Researcher: The target is a PrcB C-terminal domain-containing protein from Mediterraneibacter: MERKKQSMWKTFALAFCLLLSLEAGGCVRQEKKNSEQHELEIKVVTEEAIPEELMSLIEKNKKTPFRLTFADQGKLYLAEGYGEQKTTGYSVEVDRLCETQETVYIHTGLLGPEKGEEKKEIATYPYVVVELEETEKNIRFE

The starting nanobody, numbered sequentially along its chain, is: QVQLVESGGGLVQAEGSLRLSCLVSGDTSSFGRVGWYRQAPGKQREFVARINALGVPRYADSVRGRFTISKDNSKKTLYLQMGSLQPEDTAVYYCRLKRFGDYWGQGTQVTVSS

Modelled complex:
Amino acid sequence: MERKKQSMWKTFALAFCLLLSLEAGGCVRQEKKNSEQHELEIKVVTEEAIPEELMSLIEKNKKTPFRLTFADQGKLYLAEGYGEQKTTGYSVEVDRLCETQETVYIHTGLLGPEKGEEKKEIATYPYVVVELEETEKNIRFE
Amino acid sequence: QVQLVESGGGLVQAEGSLRLSCLVSGDTSSFGRVGWYRQAPGKQREFVARINALGVPRYADSVRGRFTISKDNSKKTLYLQMGSLQPEDTAVYYCRLKRFGDYWGQGTQVTVSS
Repeated sequence: MERKKQSMWKTFALAFCLLLSLEAGGCVRQEKKNSEQHELEIKVVTEEAIPEELMSLIEKNKKTPFRLTFADQGKLYLAEGYGEQKTTGYSVEVDRLCETQETVYIHTGLLGPEKGEEKKEIATYPYVVVELEETEKNIRFE
Repeated sequence: QVQLVESGGGLVQAEGSLRLSCLVSGDTSSFGRVGWYRQAPGKQREFVARINALGVPRYADSVRGRFTISKDNSKKTLYLQMGSLQPEDTAVYYCRLKRFGDYWGQGTQVTVSS
């Protein structure tokens, strides 16, 4: 039985000699043994800074999950939305942004409201936009 | 690995103010969702405030209007400005960063005397 290393600190009080680790399902991809990936600075773009045409595309697609790339004035924007949510309190977080010689990888996740947080029962459409320097590399949403 | 270190706790009189800080260090290029939780003696840890990657804050009902969360990405620091403090705000306050994993600080004690 092989144990996967947990990326966050956890304390286990089991008498077993087994150290349990949880593999984060589709959120974390095991790196190839000899591949080198370099983390990129995660630059989240505020709504007011999103290029107008990209904002129009986001509005057009927002009701269902979407992934968009958009080049503008030497920048590349990566947008990911999770479609309609039934309440407030959801946000899209960027967990990883990295690159190899050929590919930029982005991984996001959807987080819901906290227990005890006031929320409203109205439809919302959470998304995130990150900014990169324009690149010829492939873009991969994971 | 990510480390969170709280500071700014202490003893304060009711109606007073305190500012808590949380320094985030380690292998992270941005915050993501970060927040404050608290635990009073004999009670479960409860949500206080959070702020997302876009800087949008959310609060527990019990602190809304009295507490303000903010962050400074360049200093990798999360803040909680606590005003109009009451004895029921007495607790250990914890900083939390939630991404893949779930990272907590060691906590800082806040004591509000009547």

Modeller: All structures and binding changes here are computed predictions, unconfirmed by measurement.

Researcher: If the only swaps were G to N at position 32 and R to N at position 33, in CDR1, would predicted binding stay the same?

Modeller: Yes, roughly. N32 only grazes the target, as glycine did. N33 still touches target E93 but gives up arginine's hydrogen bonds and its salt bridge to target E114. New contacts from binder Y37, A53 and R58 may compensate. Neither swap is kept.

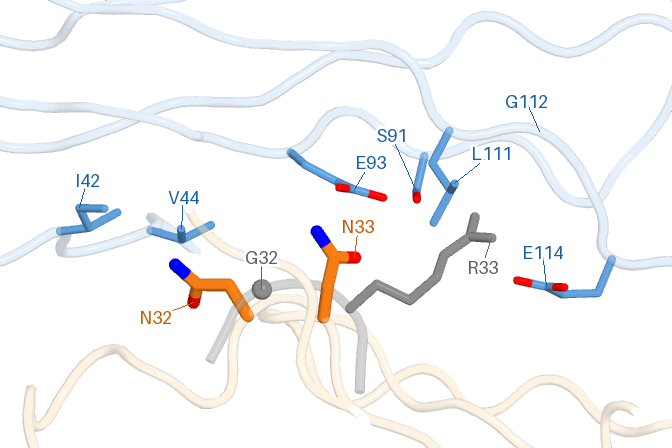
G to N at 32 and R to N at 33 near target E93, L111 and E114, with old side chains gray, new ones orange and target residues blue. Throughout, dashed lines are the polar contacts of just the one model drawn; some don't hold up in repeat predictions, and the text doesn't count them.

Researcher: Is F to V at position 31 a predicted gain, a loss or neutral?

Modeller: Neutral. Neither side chain holds a steady target contact at this CDR1 position, which probably explains the indifference. F31 stays.

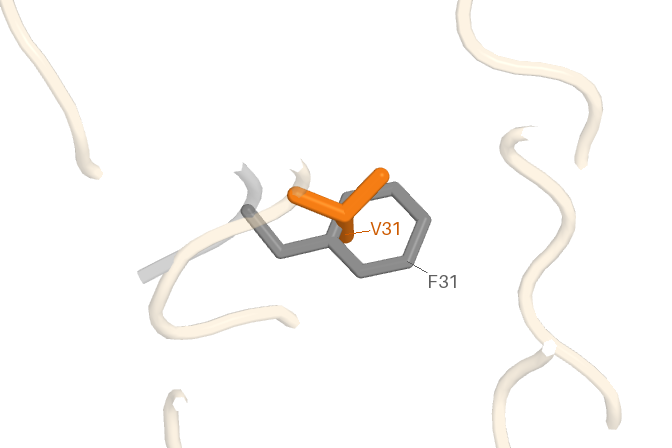
F to V at 31, with no target residue close enough to draw.

Researcher: Evaluate R to G at position 58, in CDR2: better, worse or equivalent?

Modeller: A far better binder, by prediction. Arginine formed a salt bridge with target E117, which glycine hardly reaches, and binder R50 also loses a hydrogen bond. These losses don't explain the gain, though glycine may relieve crowding or backbone strain. This mutant becomes the best design so far.

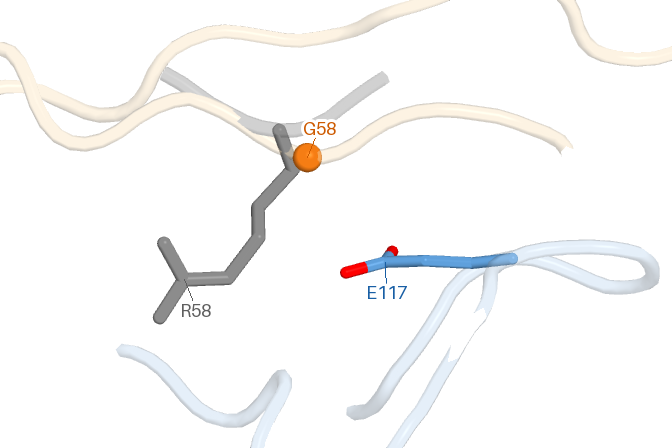
R to G at 58 beside target E117.

Researcher: How does a CDR3 mutant with K to R at position 98 and F to G at position 100 compare with that one?

Modeller: It outperforms it in predicted affinity. Position 98 trades a salt bridge with target E114 for contact with target L111, while G100 gives up most of phenylalanine's contact with target D95 and R96. In CDR1, S29 gains contact with target I42, and S30 hydrogen bonds to the backbone of target I42 and V44. Less CDR3 bulk may let CDR1 settle, but neither swap can be credited alone. Both carry forward.

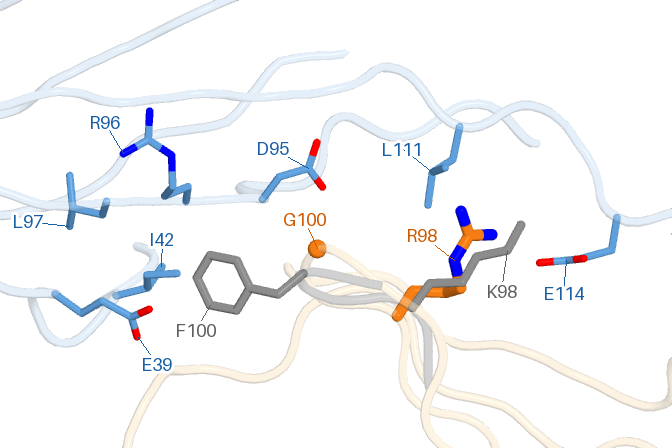
K to R at 98 and F to G at 100 near target D95, R96, L111 and E114.

Researcher: Is binding worse or better with S to N at position 30 plus G to P at position 58?

Modeller: Far worse, as modelled. N30 loses serine's hydrogen bonds to target I42 and V44. P58 rests against target E117, but neighbouring binder Y59 loses its backbone hydrogen bond with target E118, perhaps because proline constrains the chain. Either swap could be responsible, and both are dropped.

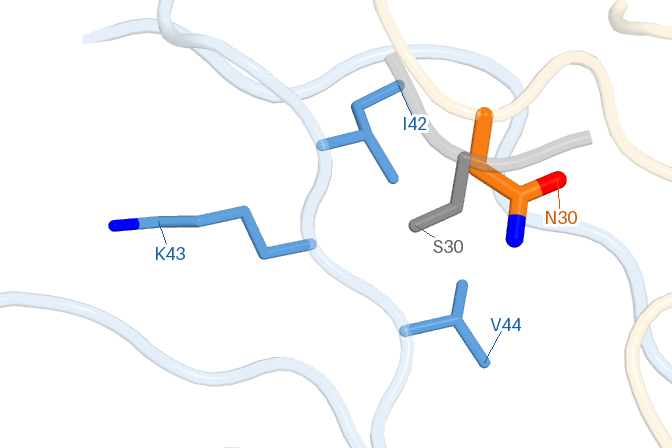
S to N at 30 beside target I42, K43 and V44.

Researcher: Would S to V at position 29 together with S to I at position 30 leave binding unchanged?

Modeller: No, it is predicted to decrease. The serines hydrogen bond to the target backbone around I42 and V44, whereas neither replacement holds a steady contact. Exposed backbone probably suits small polar partners better than branched hydrocarbons. The serines stay.

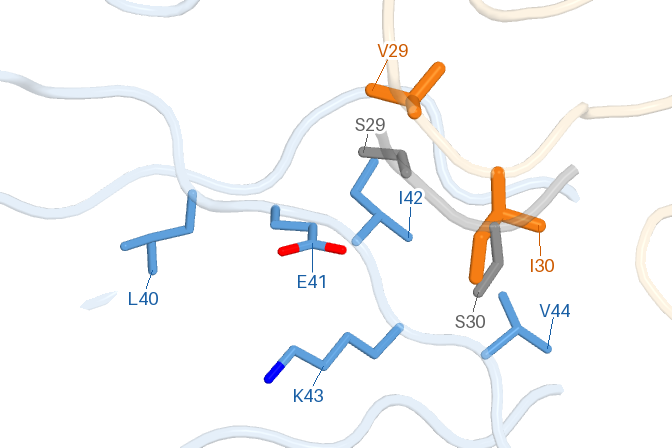
S to V at 29 and S to I at 30 near target L40 through V44.

Researcher: Label R to F at position 99, in CDR3, as gain, loss or neutral.

Modeller: A large predicted loss. Arginine only brushes target I42 and V94, while phenylalanine presses against both and D95. Meanwhile, binder S29 loses its packing against I42 and S30 loses hydrogen bonds. The ring seems to compete with CDR1 for the same patch, so R99 stays.

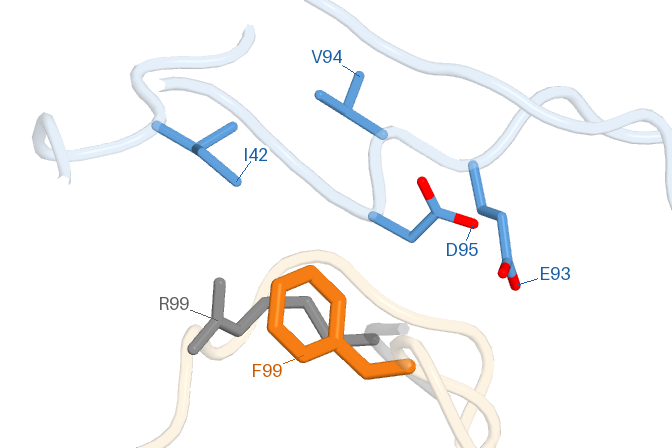
R to F at 99 near target I42, V94 and D95.

Researcher: Does G to I at position 100 make a better, worse or equivalent binder?

Modeller: A worse one, by prediction. Isoleucine makes fuller contact with target D95, but binder S29 and S30 lose hydrogen bonds to target I42 and V44. This supports the idea that bulk here unsettles CDR1. G100 stays.

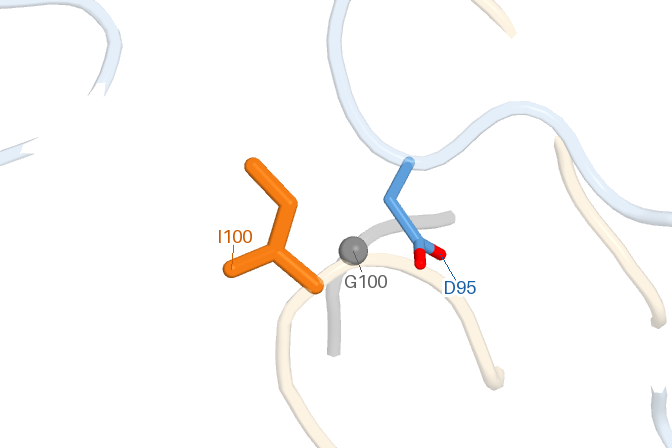
G to I at 100 beside target D95.

Researcher: How does S to F at position 29 compare with the best design so far?

Modeller: Its predicted affinity falls short. Phenylalanine finds no steady contact where serine hydrogen bonded to target I42, and binder S30 loses its hydrogen bonds too. Binder F31 now touches I42, apparently without making up the difference. The swap is dropped.

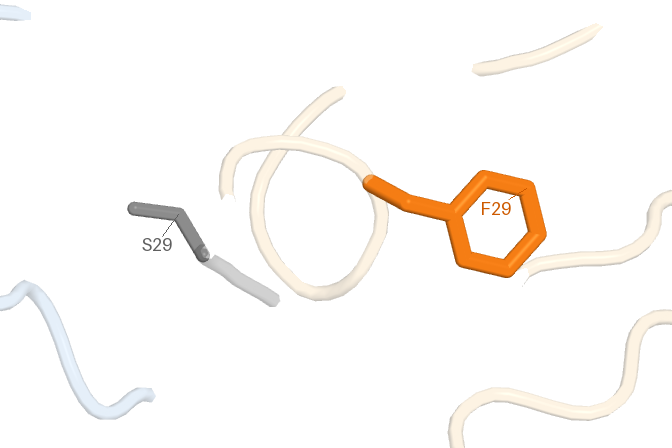
S to F at 29, with the old binder laid onto the new pose and no target residue close enough to draw.

Researcher: Is binding worse or better with R to Y at position 99?

Modeller: Far worse, in the prediction. Tyrosine leans on target I42 and V94, which arginine only skims, and binder S30 loses its backbone pairing with I42 and its packing against target V44. Adding a hydroxyl evidently doesn't make a ring suitable here. R99 stays.

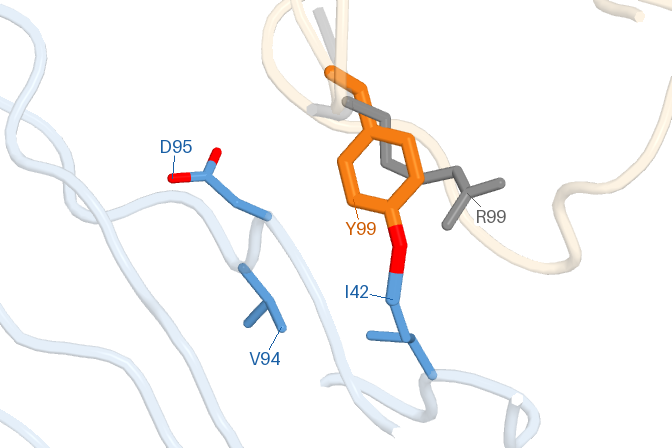
R to Y at 99 near target I42, V94 and D95.

Researcher: If N to D at position 52, in CDR2, were the only difference, would binding remain the same?

Modeller: No, it is expected to increase. Both residues sit against target S91, so the direct contact doesn't explain it. Binder L54 gains contact with target Y127 and R98 forms a salt bridge with target E93, although R33 loses a hydrogen bond. The new charge may help arrange the arginine-rich binding face. This mutant is now the best design so far.

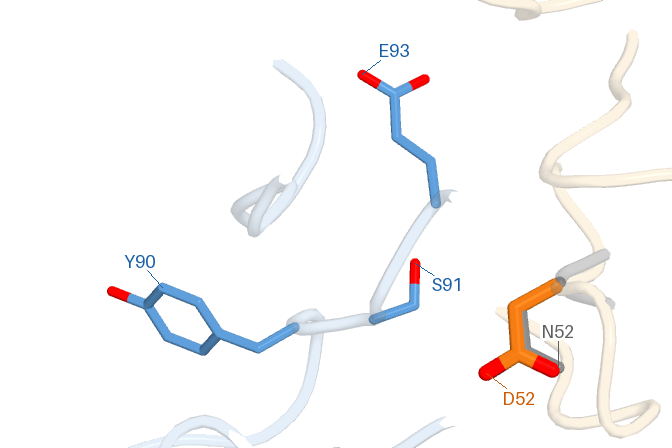
N to D at 52 near target Y90, S91 and E93.

Researcher: Is R to Y at position 98 a gain, a loss or neutral?

Modeller: Neutral for predicted binding. Tyrosine loses the salt bridge to target E93 but lies against both E93 and L111, and binder R33 gains a backbone hydrogen bond to E93. Positive charge appears dispensable if the side chain still covers this patch. R98 is retained.

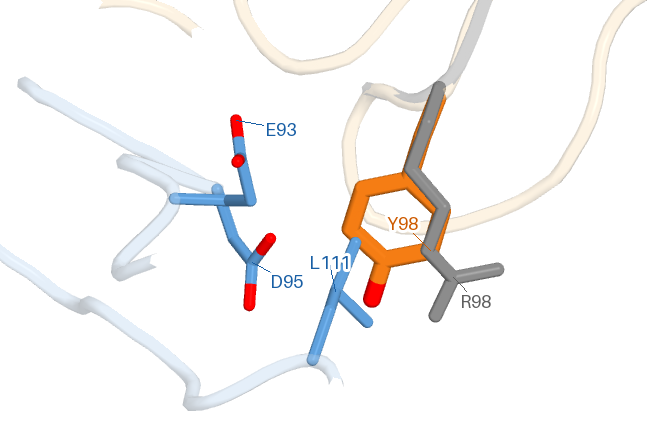
R to Y at 98 near target E93, D95 and L111.

Researcher: Evaluate R to Y at position 96, also in CDR3.

Modeller: Equivalent, as computed. The salt bridge to target E114 gives way to a hydrogen bond and packing with the same glutamate. Binder R98 switches its salt bridge from target E93 to E114, possibly compensating. The binder keeps R96.

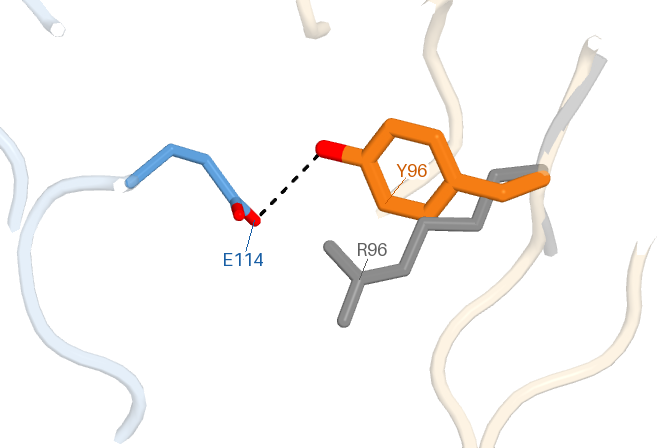
R to Y at 96 beside target E114.

Researcher: With D52 in place, how does R to F at position 99 compare with the best design so far?

Modeller: It falls short in predicted affinity. The ring again covers target I42, V94 and D95, far more contact than arginine makes, while binder S29 and S30 lose hydrogen bonds to I42. The apparent competition persists, so R99 stays.

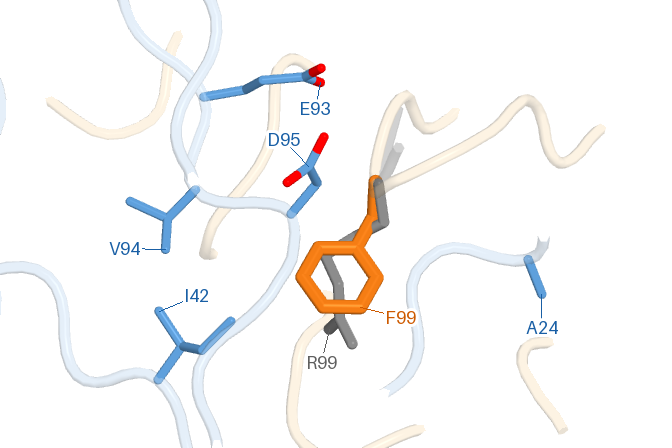
R to F at 99 in the D52 design, near target I42, V94 and D95.

Researcher: Is binding worse or better with S to Y at position 30?

Modeller: Worse, by prediction. Tyrosine touches target I42, V44 and V94 and hydrogen bonds to the V94 backbone. However, serine's hydrogen bonds to I42 and V44 disappear, and binder S29 lets go of I42. A larger footprint seems a poor substitute for that close fit. S30 stays.

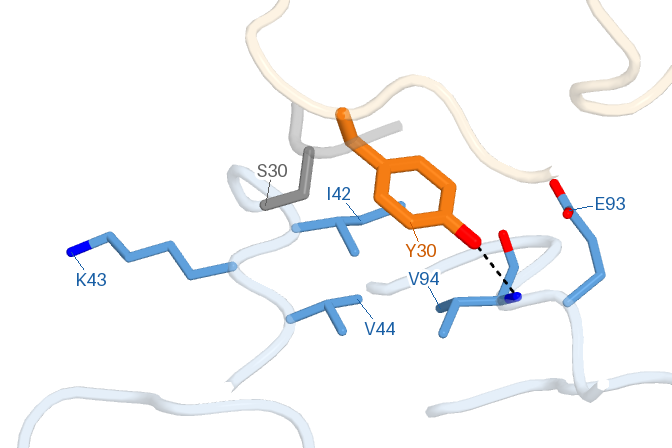
S to Y at 30 near target I42, V44 and V94.

Researcher: Which design is best overall, and what does this target want?

Modeller: The best carries N to D at 52, R to G at 58, K to R at 98 and F to G at 100. It is predicted to bind far better than the start, with a confidently modelled interface: QVQLVESGGGLVQAEGSLRLSCLVSGDTSSFGRVGWYRQAPGKQREFVARIDALGVPGYADSVRGRFTISKDNSKKTLYLQMGSLQPEDTAVYYCRLRRGGDYWGQGTQVTVSS

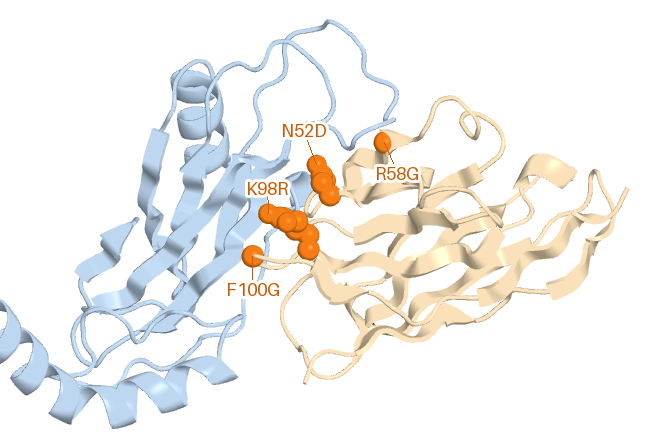
The whole final complex, with the target pale blue, the binder pale orange and side chains that differ from the start as orange spheres.

Modeller: The predictions favor small polar serines at binder positions 29 and 30, hydrogen bonding to the target backbone around I42 and V44. They also favor glycine at 58 and 100, and aspartate at 52.

The target's glutamates meet mostly basic or hydrogen-bonding partners: binder R33, Y37 and R96 at E114, R50 at E117, R64 and the Y59 backbone at E118, and R98 at E93. Binder F47, A53 and L54 add nonpolar contact. Not every salt bridge appears necessary, since tyrosine serves about equally at 96 or 98.

Avoid aromatic rings at 99 and larger side chains at 29, 30 or 100. Even when they add contacts, they come with a loosened CDR1 grip on the target backbone and weaker predicted binding.